The target was a Lar family restriction alleviation protein from Collinsella. Its site combined aspartate-rich strands and loops, exposed nonpolar side chains and one face of a helix.

Target sequence: MDILPCPFCGNSDIEPSRYDVDMYDGTDGVTVYDVRMIMNCGDCNMHMIGPDGIADSIDDAEDTARILLIRQWNARWTPSDRGADELV

Starting antibody Fv: VH: EVQLVESGGDLVKPGGSLKLSCAASGFSSNTLSASWVRQTPDKRLEWVATIILVTGKAYYPDSVKGRFTISRDNAKNTLYLQMSSLKSEDSAMYYCARSGEGGGLTLEYWGQGTLVTVSA VL: DIVMTQSPSSLTVTAGEKVTMSCTSSQSFQRKNSKINLLTWYQQKPGQPPKVLIYWASTRASGVPDRFTGSGSGTDFTLTISSVQAEDLAVYYCQNNFIKSSTFGGGTKLELK

The two are predicted to dock like this:
């Protein structure tokens, strides 16, 4: 899944990282994990915290949260290119 | 406008099979999960299945595990419930529900339901 | 399995009165770090699907009037309607929602005199 460059400065050297982890016990003794990921642009200090990923393993929760963050990050308006309309 | 529309409810005999569908429109690609919840004739609500939409990972209570399968087609924005080995206690109004923007797994959006009757 | 017990099973009140109803769980469903209680209150009017009122025990869903207040922690939760309106006639359900387990309470039916 491709990660688009930062919409403010064009930095393409960015990756999701773990923002926080929470957990709670399930009824069958299995821990349920709630993970959020963060995209942080070191060049312009822009950041985005993605939606929760929830699963009964930390790897599955992180995979969900990573995918949702990348979708949210890429869901910018770009009619033809990295147009000036998104620069506020 | 956000909308969920269930279909496929029918009268079936015990031991029979049925596939329910739920068409979704107006939802962002960031929806975490979708679920089936049923309401029995005595008005009790029972969770039936949950799927994590991006991964396809599915979860079930013991009462339906092995008999019901939740699935989705993300391209068609459609949720499914394949039911087999149906029993009279499976008779209910089946609701499709989806999580929203705040609250994790909270079922913020609900359809109008589709009726399943299991009777000899 | 988590058992969710609601009481009372029904209430009959006069418009304008304060109403409280309870939801008790057999097990806590609080997140360990954030301390969020994974408890949802739903309102279901006749002929309609359930509608979220309160999530995480005390957070109102969008568009829900401030006369609805959720409170409680751990295993004991309360929904309060500060001044009942005619449109509040419904059955109210509580739910825990752990992805591998989700249980609804039996409901509290609210009726007006």
């Amino acid at each position: 899944m491709d990660i688009l460059p930062c919409p403010f400065c064009g930095n393409s050297d960015i990756e999701p990282s773990r923002y926080d982890v929470d957990m709670y016990d399930g009824t069958d003794g299995v821990t349920v994990y709630d993970v959020r990921m963060i995209m942080n642009c070191g060049d312009c200090n822009m950041h985005m915290i993605g939606p929760d990923g929830i699963a009964d393993s930390i790897d599955d929760a992180e995979d969900t949260a990573r995918i949702l963050l990348i979708r949210q990050w890429n869901a910018r308006w770009t009619p033809s290119d990295r147009g000036a309309d998104e620069l506020v | 406008e956000v909308q969920l529309v269930e279909s496929g409810g029918d009268l079936v005999k015990p031991g029979g099979s049925l596939k329910l569908s739920c068409a979704a429109s107006g939802f962002s690609s960031n929806t975490l999960s979708a679920s089936w919840v049923r309401q029995t004739p005595d008005k009790r609500l029972e969770w039936v299945a949950t799927i994590i939409l991006v991964t396809g990972k599915a979860y079930y209570p013991d009462s339906v595990k092995g008999r019901f399968t939740i699935s989705r087609d993300n391209a068609k924005n459609t949720l499914y419930l394949q039911m087999s080995s149906l029993k009279s206690e499976d008779s209910a109004m089946y609701y499709c529900a989806r999580s929203g923007e705040g609250g994790g797994l909270t079922l913020e959006y609900w359809g109008q339901g589709t009726l399943v009757t299991v009777s000899a | 399995d988590i058992v969710m017990t609601q009481s009372p099973s029904s209430l009959t009140v006069t418009a304008g009165e304060k109403v409280t109803m309870s939801c008790t769980s057999s097990q806590s469903f609080q997140r360990k770090n954030s301390k969020i209680n994974l408890l949802t209150w739903y309102q279901q009017k006749p002929g309609q699907p359930p509608k979220v009122l309160i999530y995480w025990a005390s957070t109102r869903a969008s568009g829900v009037p401030d006369r609805f207040t959720g409170s409680g922690s751990g295993t004991d939760f309360t929904l309060t309607i500060s001044s009942v309106q005619a449109e509040d006639l419904a059955v109210y359900y509580c739910q825990n929602n752990f992805i591998k387990s989700s249980t609804f309470g039996g409901g509290t039916k609210l009726e007006l005199k």

None of these antibodies was made or assayed, and all structures and outcomes were computed. Numbering runs sequentially along each chain. Antibody residues are marked heavy or light, and unmarked residues belong to the target.

In the starting model, the light chain lay along the stretch from Val21 to Asp28, while the heavy chain met Ile54, Asp56 and the helix. Each trial was compared with the reference, the best design up to that point.

The first trial made heavy L32F, enlarging a CDR-H1 leucine that rested on Ile54. The change was predicted to destabilize the complex. No reliable pose emerged, so a poor fit for the ring was only a possible explanation.

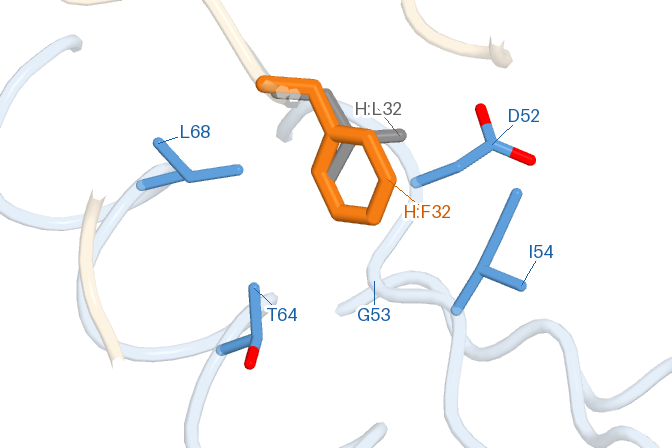
Heavy L32F near Ile54, Thr64 and Leu68, with the old side chain gray, the new one orange and target residues blue. Here and below, any dashes link polar atoms that lie close in one sampled model; a bond that most other predictions lack is treated as absent in the text.

Light R31D replaced a CDR-L1 arginine that formed salt bridges with Asp34 and Asp52 and lay against Asp22 and Tyr24. Strong destabilization was predicted, and the antibody could not be placed with confidence. Reversing the charge probably turned attraction to these aspartates into repulsion.

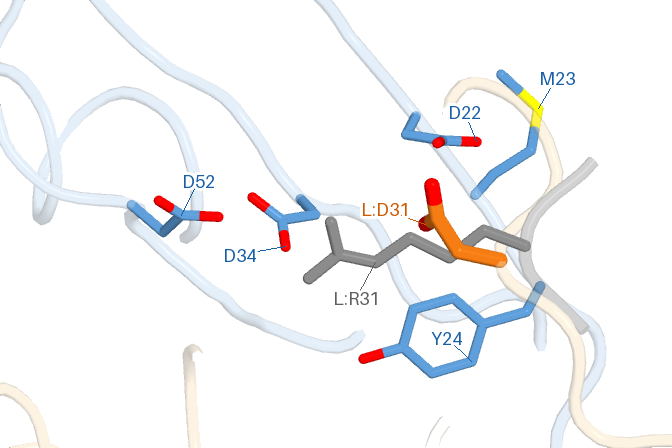
Light R31D laid onto the reference pose, among Asp22, Tyr24, Asp34 and Asp52.

Light S34A+L38G removed a hydroxyl bonded to Asp22 and a leucine side chain that leaned on Tyr24. The pair was predicted to destabilize the complex and gave no dependable pose. The loss of either interaction, or the flexibility of glycine, could have been responsible.

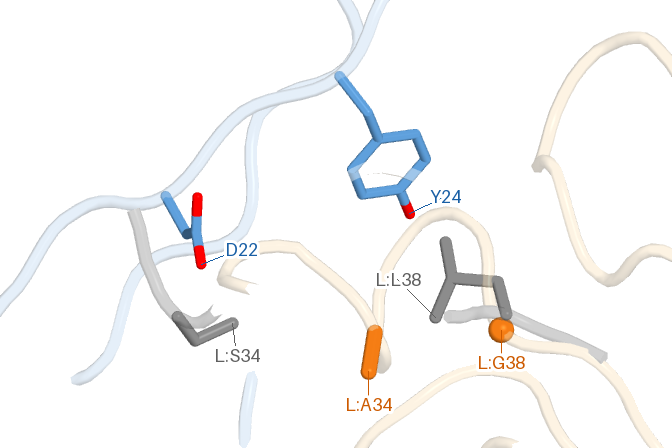
Light S34A+L38G laid onto the reference pose, beside Asp22 and Tyr24.

Heavy S29R altered a CDR-H1 serine whose backbone hydrogen-bonded to Arg71. Predicted stability was essentially unchanged, and the reference stood. The arginine kept that bond and packed against Arg71, but the closeness of like charges may have offset any gain. Elsewhere, light Lys100 lost its salt bridge to Asp28.

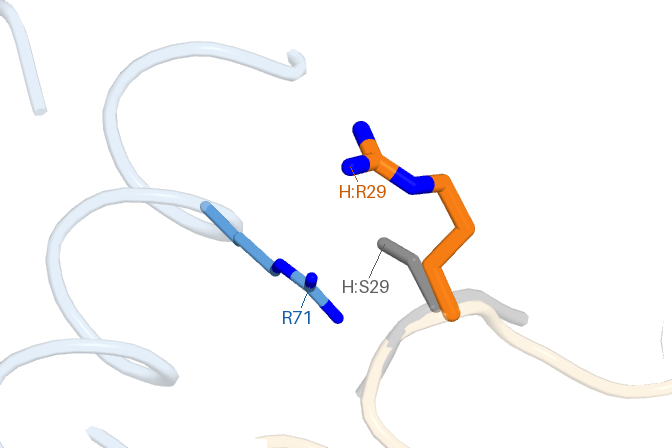
Heavy S29R beside Arg71.

Next door, heavy N30L replaced an asparagine that only grazed Leu68, Arg71 and Gln72. This change was predicted to stabilize the complex and entered the reference. Leucine settled against all three helix residues, probably burying nonpolar surface on Leu68 and the aliphatic stems of the other two, although some light-chain packing was lost.

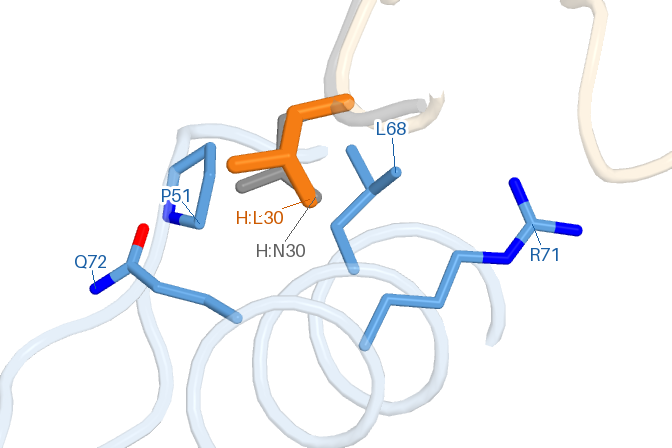
Heavy N30L with Pro51, Leu68, Arg71 and Gln72.

Heavy L105F + light F98R changed a CDR-H3 leucine resting on Ile54 and a CDR-L3 phenylalanine touching Tyr24, Gly26 and Val32. Together they destabilized the modelled complex. Heavy Phe105 still met Ile54, while light Arg98 kept only the Tyr24 packing and bonded to the backbone of Asp25. Heavy Lys57 lost a salt bridge to Asp60, but other contacts formed, leaving no clear cause.

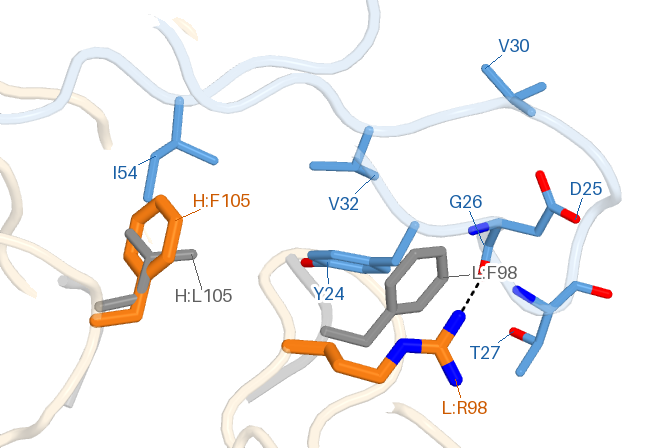
Heavy L105F + light F98R with Tyr24, Asp25, Val32 and Ile54.

Light S34P+F98L replaced the serine bonded to Asp22 and the same phenylalanine over Tyr24. The prediction was a destabilized complex. The pose shifted, proline made neither of the serine's hydrogen bonds, and leucine retained only Tyr24. Light Lys32 also lost its backbone pairing with Met23, suggesting that proline disturbed CDR-L1, though its effect was not isolated.

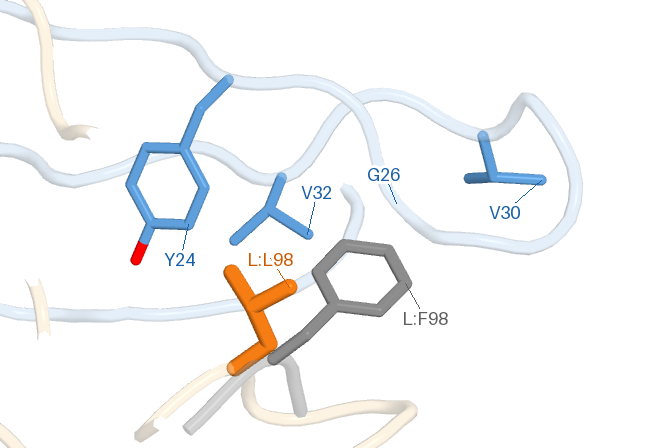
Light F98L with Tyr24, Gly26, Val30 and Val32.

Heavy L30Y+I52P exchanged the new leucine on the helix and a CDR-H2 isoleucine that touched Thr64. This combination was predicted to destabilize the complex greatly. Tyrosine preserved the helix contacts and reached Pro51, whereas proline made no lasting contact. Heavy Leu32 left Ile54 and heavy Lys57 lost its bridge to Asp56, so either proline's rigidity or tyrosine's bulk may have displaced neighbors.

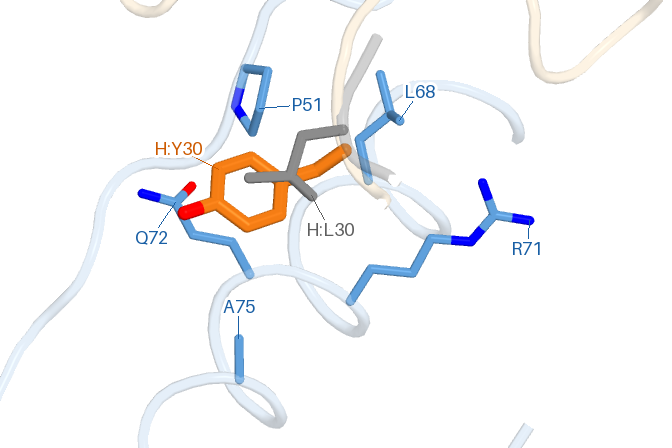
Heavy L30Y with Pro51, Leu68, Arg71 and Gln72.

Heavy V54K + light R31L replaced a valine nestled against Thr64, Ile67 and Leu68, and the arginine paired with Asp34. The computed complex was severely destabilized, with no trustworthy pose. Placing a charge on a largely nonpolar patch and withdrawing one from an acidic patch were both plausible causes.

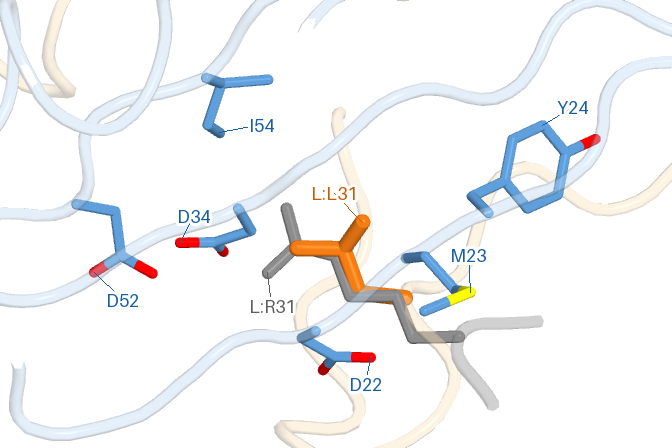
Light R31L with Asp22, Tyr24, Asp34 and Asp52.

Heavy G104V + light Q30F enlarged residues that brushed Ile54 and Tyr24, respectively. A large destabilization was predicted, and no convincing pose was available to explain it. The loops may have lacked room, or CDR-H3 may have needed glycine's backbone freedom.

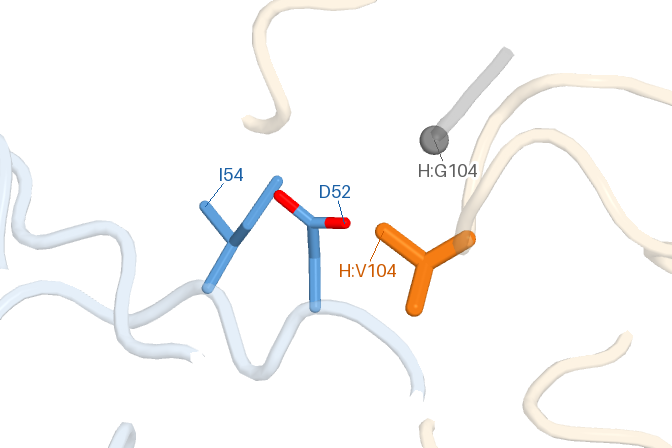
Heavy G104V near Asp52 and Ile54.

Heavy T55D + light N33V changed a threonine that scarcely reached Thr64 and an asparagine bonded to Asp22 and the backbone of Val21. The pair was predicted to stabilize the complex, and both changes were carried forward. Valine gave up the Val21 bond but kept its backbone bond to Asp22 and packed against that residue, while the aspartate only skirted Asp60 and Thr64. Light Ile99 gained a backbone bond to Tyr24, and heavy Tyr59 lost its bond to Asp56. Better seating of the light chain was a possible reason, but neither change could be credited alone.

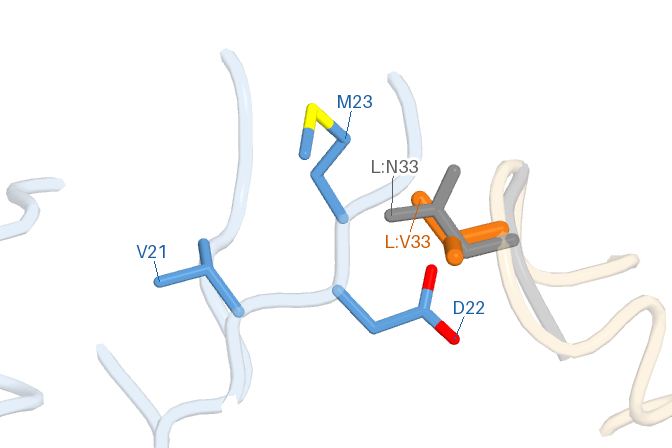
Light N33V with Val21, Asp22 and Met23.

Light R31H+K32R replaced the arginine bridging Asp34 and Asp52, along with a lysine that paired with Asp25 and bonded through its backbone to Asp22 and Met23. These changes sharply destabilized the predicted complex and left its pose uncertain. Histidine, short and mostly neutral, probably could not sustain the bridges, although the bulkier head of light Arg32 may also have mattered.

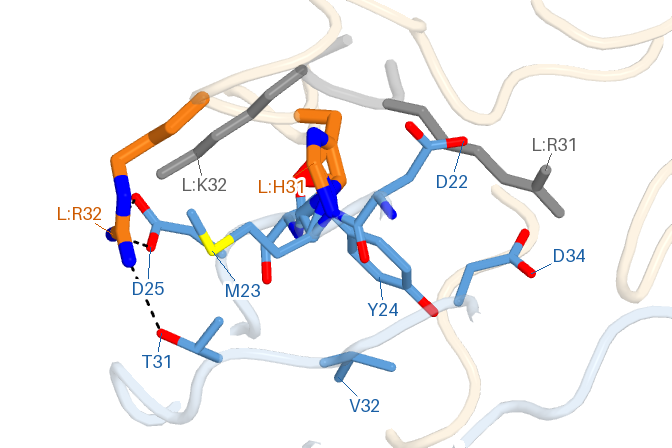
Light R31H+K32R with Asp22, Met23, Asp25 and Asp34.

Light R31N alone put a neutral amide in place of the arginine that engaged Asp34 and Asp52. It was predicted to destabilize the complex strongly, and no reliable pose was found. Since no negative charge was introduced, losing arginine's charge and reach appeared sufficient, consistent with every replacement tried here.

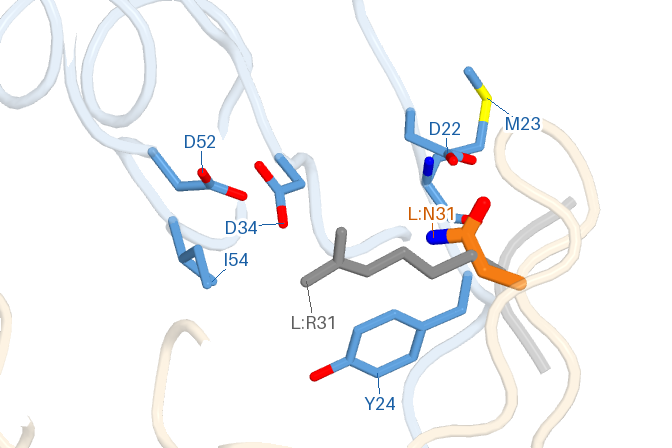
Light R31N laid onto the reference pose, near Asp22, Asp34 and Asp52.

Light K100R exchanged a CDR-L3 lysine that formed salt bridges with Asp28 and Asp56. Stabilization was predicted, and the variant became the reference. Arginine held both bridges and now packed against Val30 and Val32, though light Ser101 slipped off Thr27. Its broad guanidinium group probably let it pair with the acids while covering nonpolar surface.

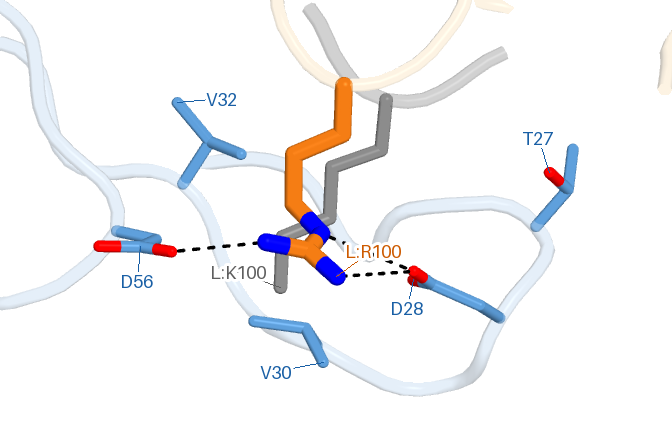
Light K100R with Asp28, Val30, Val32 and Asp56.

Heavy S29F returned to the serine whose backbone bonded to Arg71. The change was predicted to destabilize the complex. Phenylalanine kept the bond and added packing on Arg71 and Ala75, so the contacts did not explain the result.

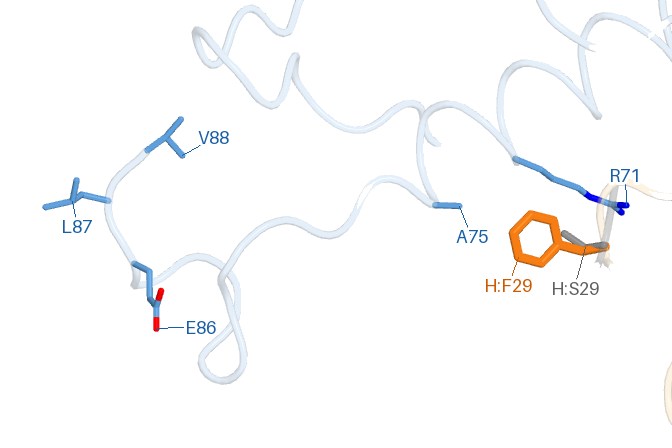
Heavy S29F with Arg71, Ala75 and Leu87.

Heavy S29F + light F98G combined that change beside Arg71 with removal of the ring lying on Tyr24. Predicted stability stayed about level, and the reference was retained. Heavy Phe29 made the same contacts as before, and glycine hardly reached Tyr24, which light Lys32 now touched. Losing the ring apparently offset the cost of heavy S29F, for reasons that remained unclear.

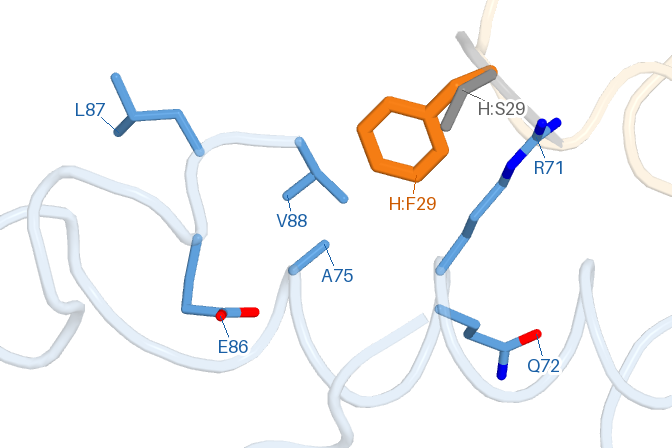
Heavy S29F with Arg71, Gln72, Ala75 and Leu87.

The best design carried heavy N30L+T55D and light N33V+K100R. Its complex was predicted to be far more stable than the starting one, with moderate confidence in the modelled interface.

Final sequence: VH: EVQLVESGGDLVKPGGSLKLSCAASGFSSLTLSASWVRQTPDKRLEWVATIILVDGKAYYPDSVKGRFTISRDNAKNTLYLQMSSLKSEDSAMYYCARSGEGGGLTLEYWGQGTLVTVSA VL: DIVMTQSPSSLTVTAGEKVTMSCTSSQSFQRKVSKINLLTWYQQKPGQPPKVLIYWASTRASGVPDRFTGSGSGTDFTLTISSVQAEDLAVYYCQNNFIRSSTFGGGTKLELK

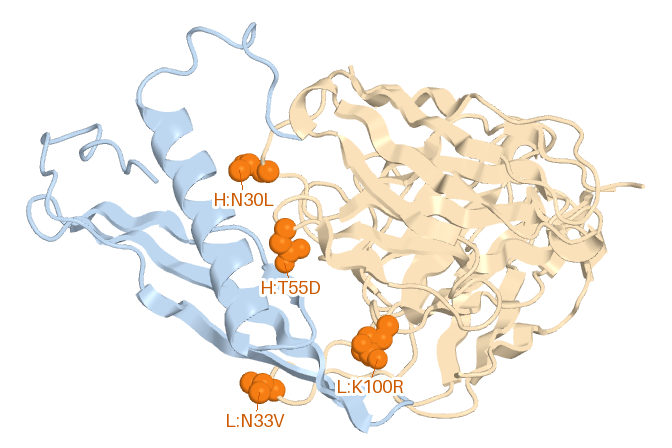
The final complex, with the target pale blue, the antibody pale orange and side chains that differ from the start as orange spheres.

Overall, the predictions favored long, positive side chains facing the target's aspartates: light Arg31 at Asp34 and Asp52 above all, and light Arg100 at Asp28 and Asp56. On the helix they favored nonpolar packing by heavy Leu30, while light Val33 and heavy Asp55 were supported only as a pair. The preferred interface also kept heavy Val54 on the helix, heavy Leu32 and heavy Leu105 on Ile54, light Leu38 on Tyr24, and the hydrogen bonds from CDR-L1 to Asp22 and Met23. The predictions argued against replacing light Arg31 or introducing phenylalanine alone at heavy 29 or 32, and less directly against prolines in the contacting loops or a charge at heavy 54. Added contact did not by itself ensure a more stable modelled complex.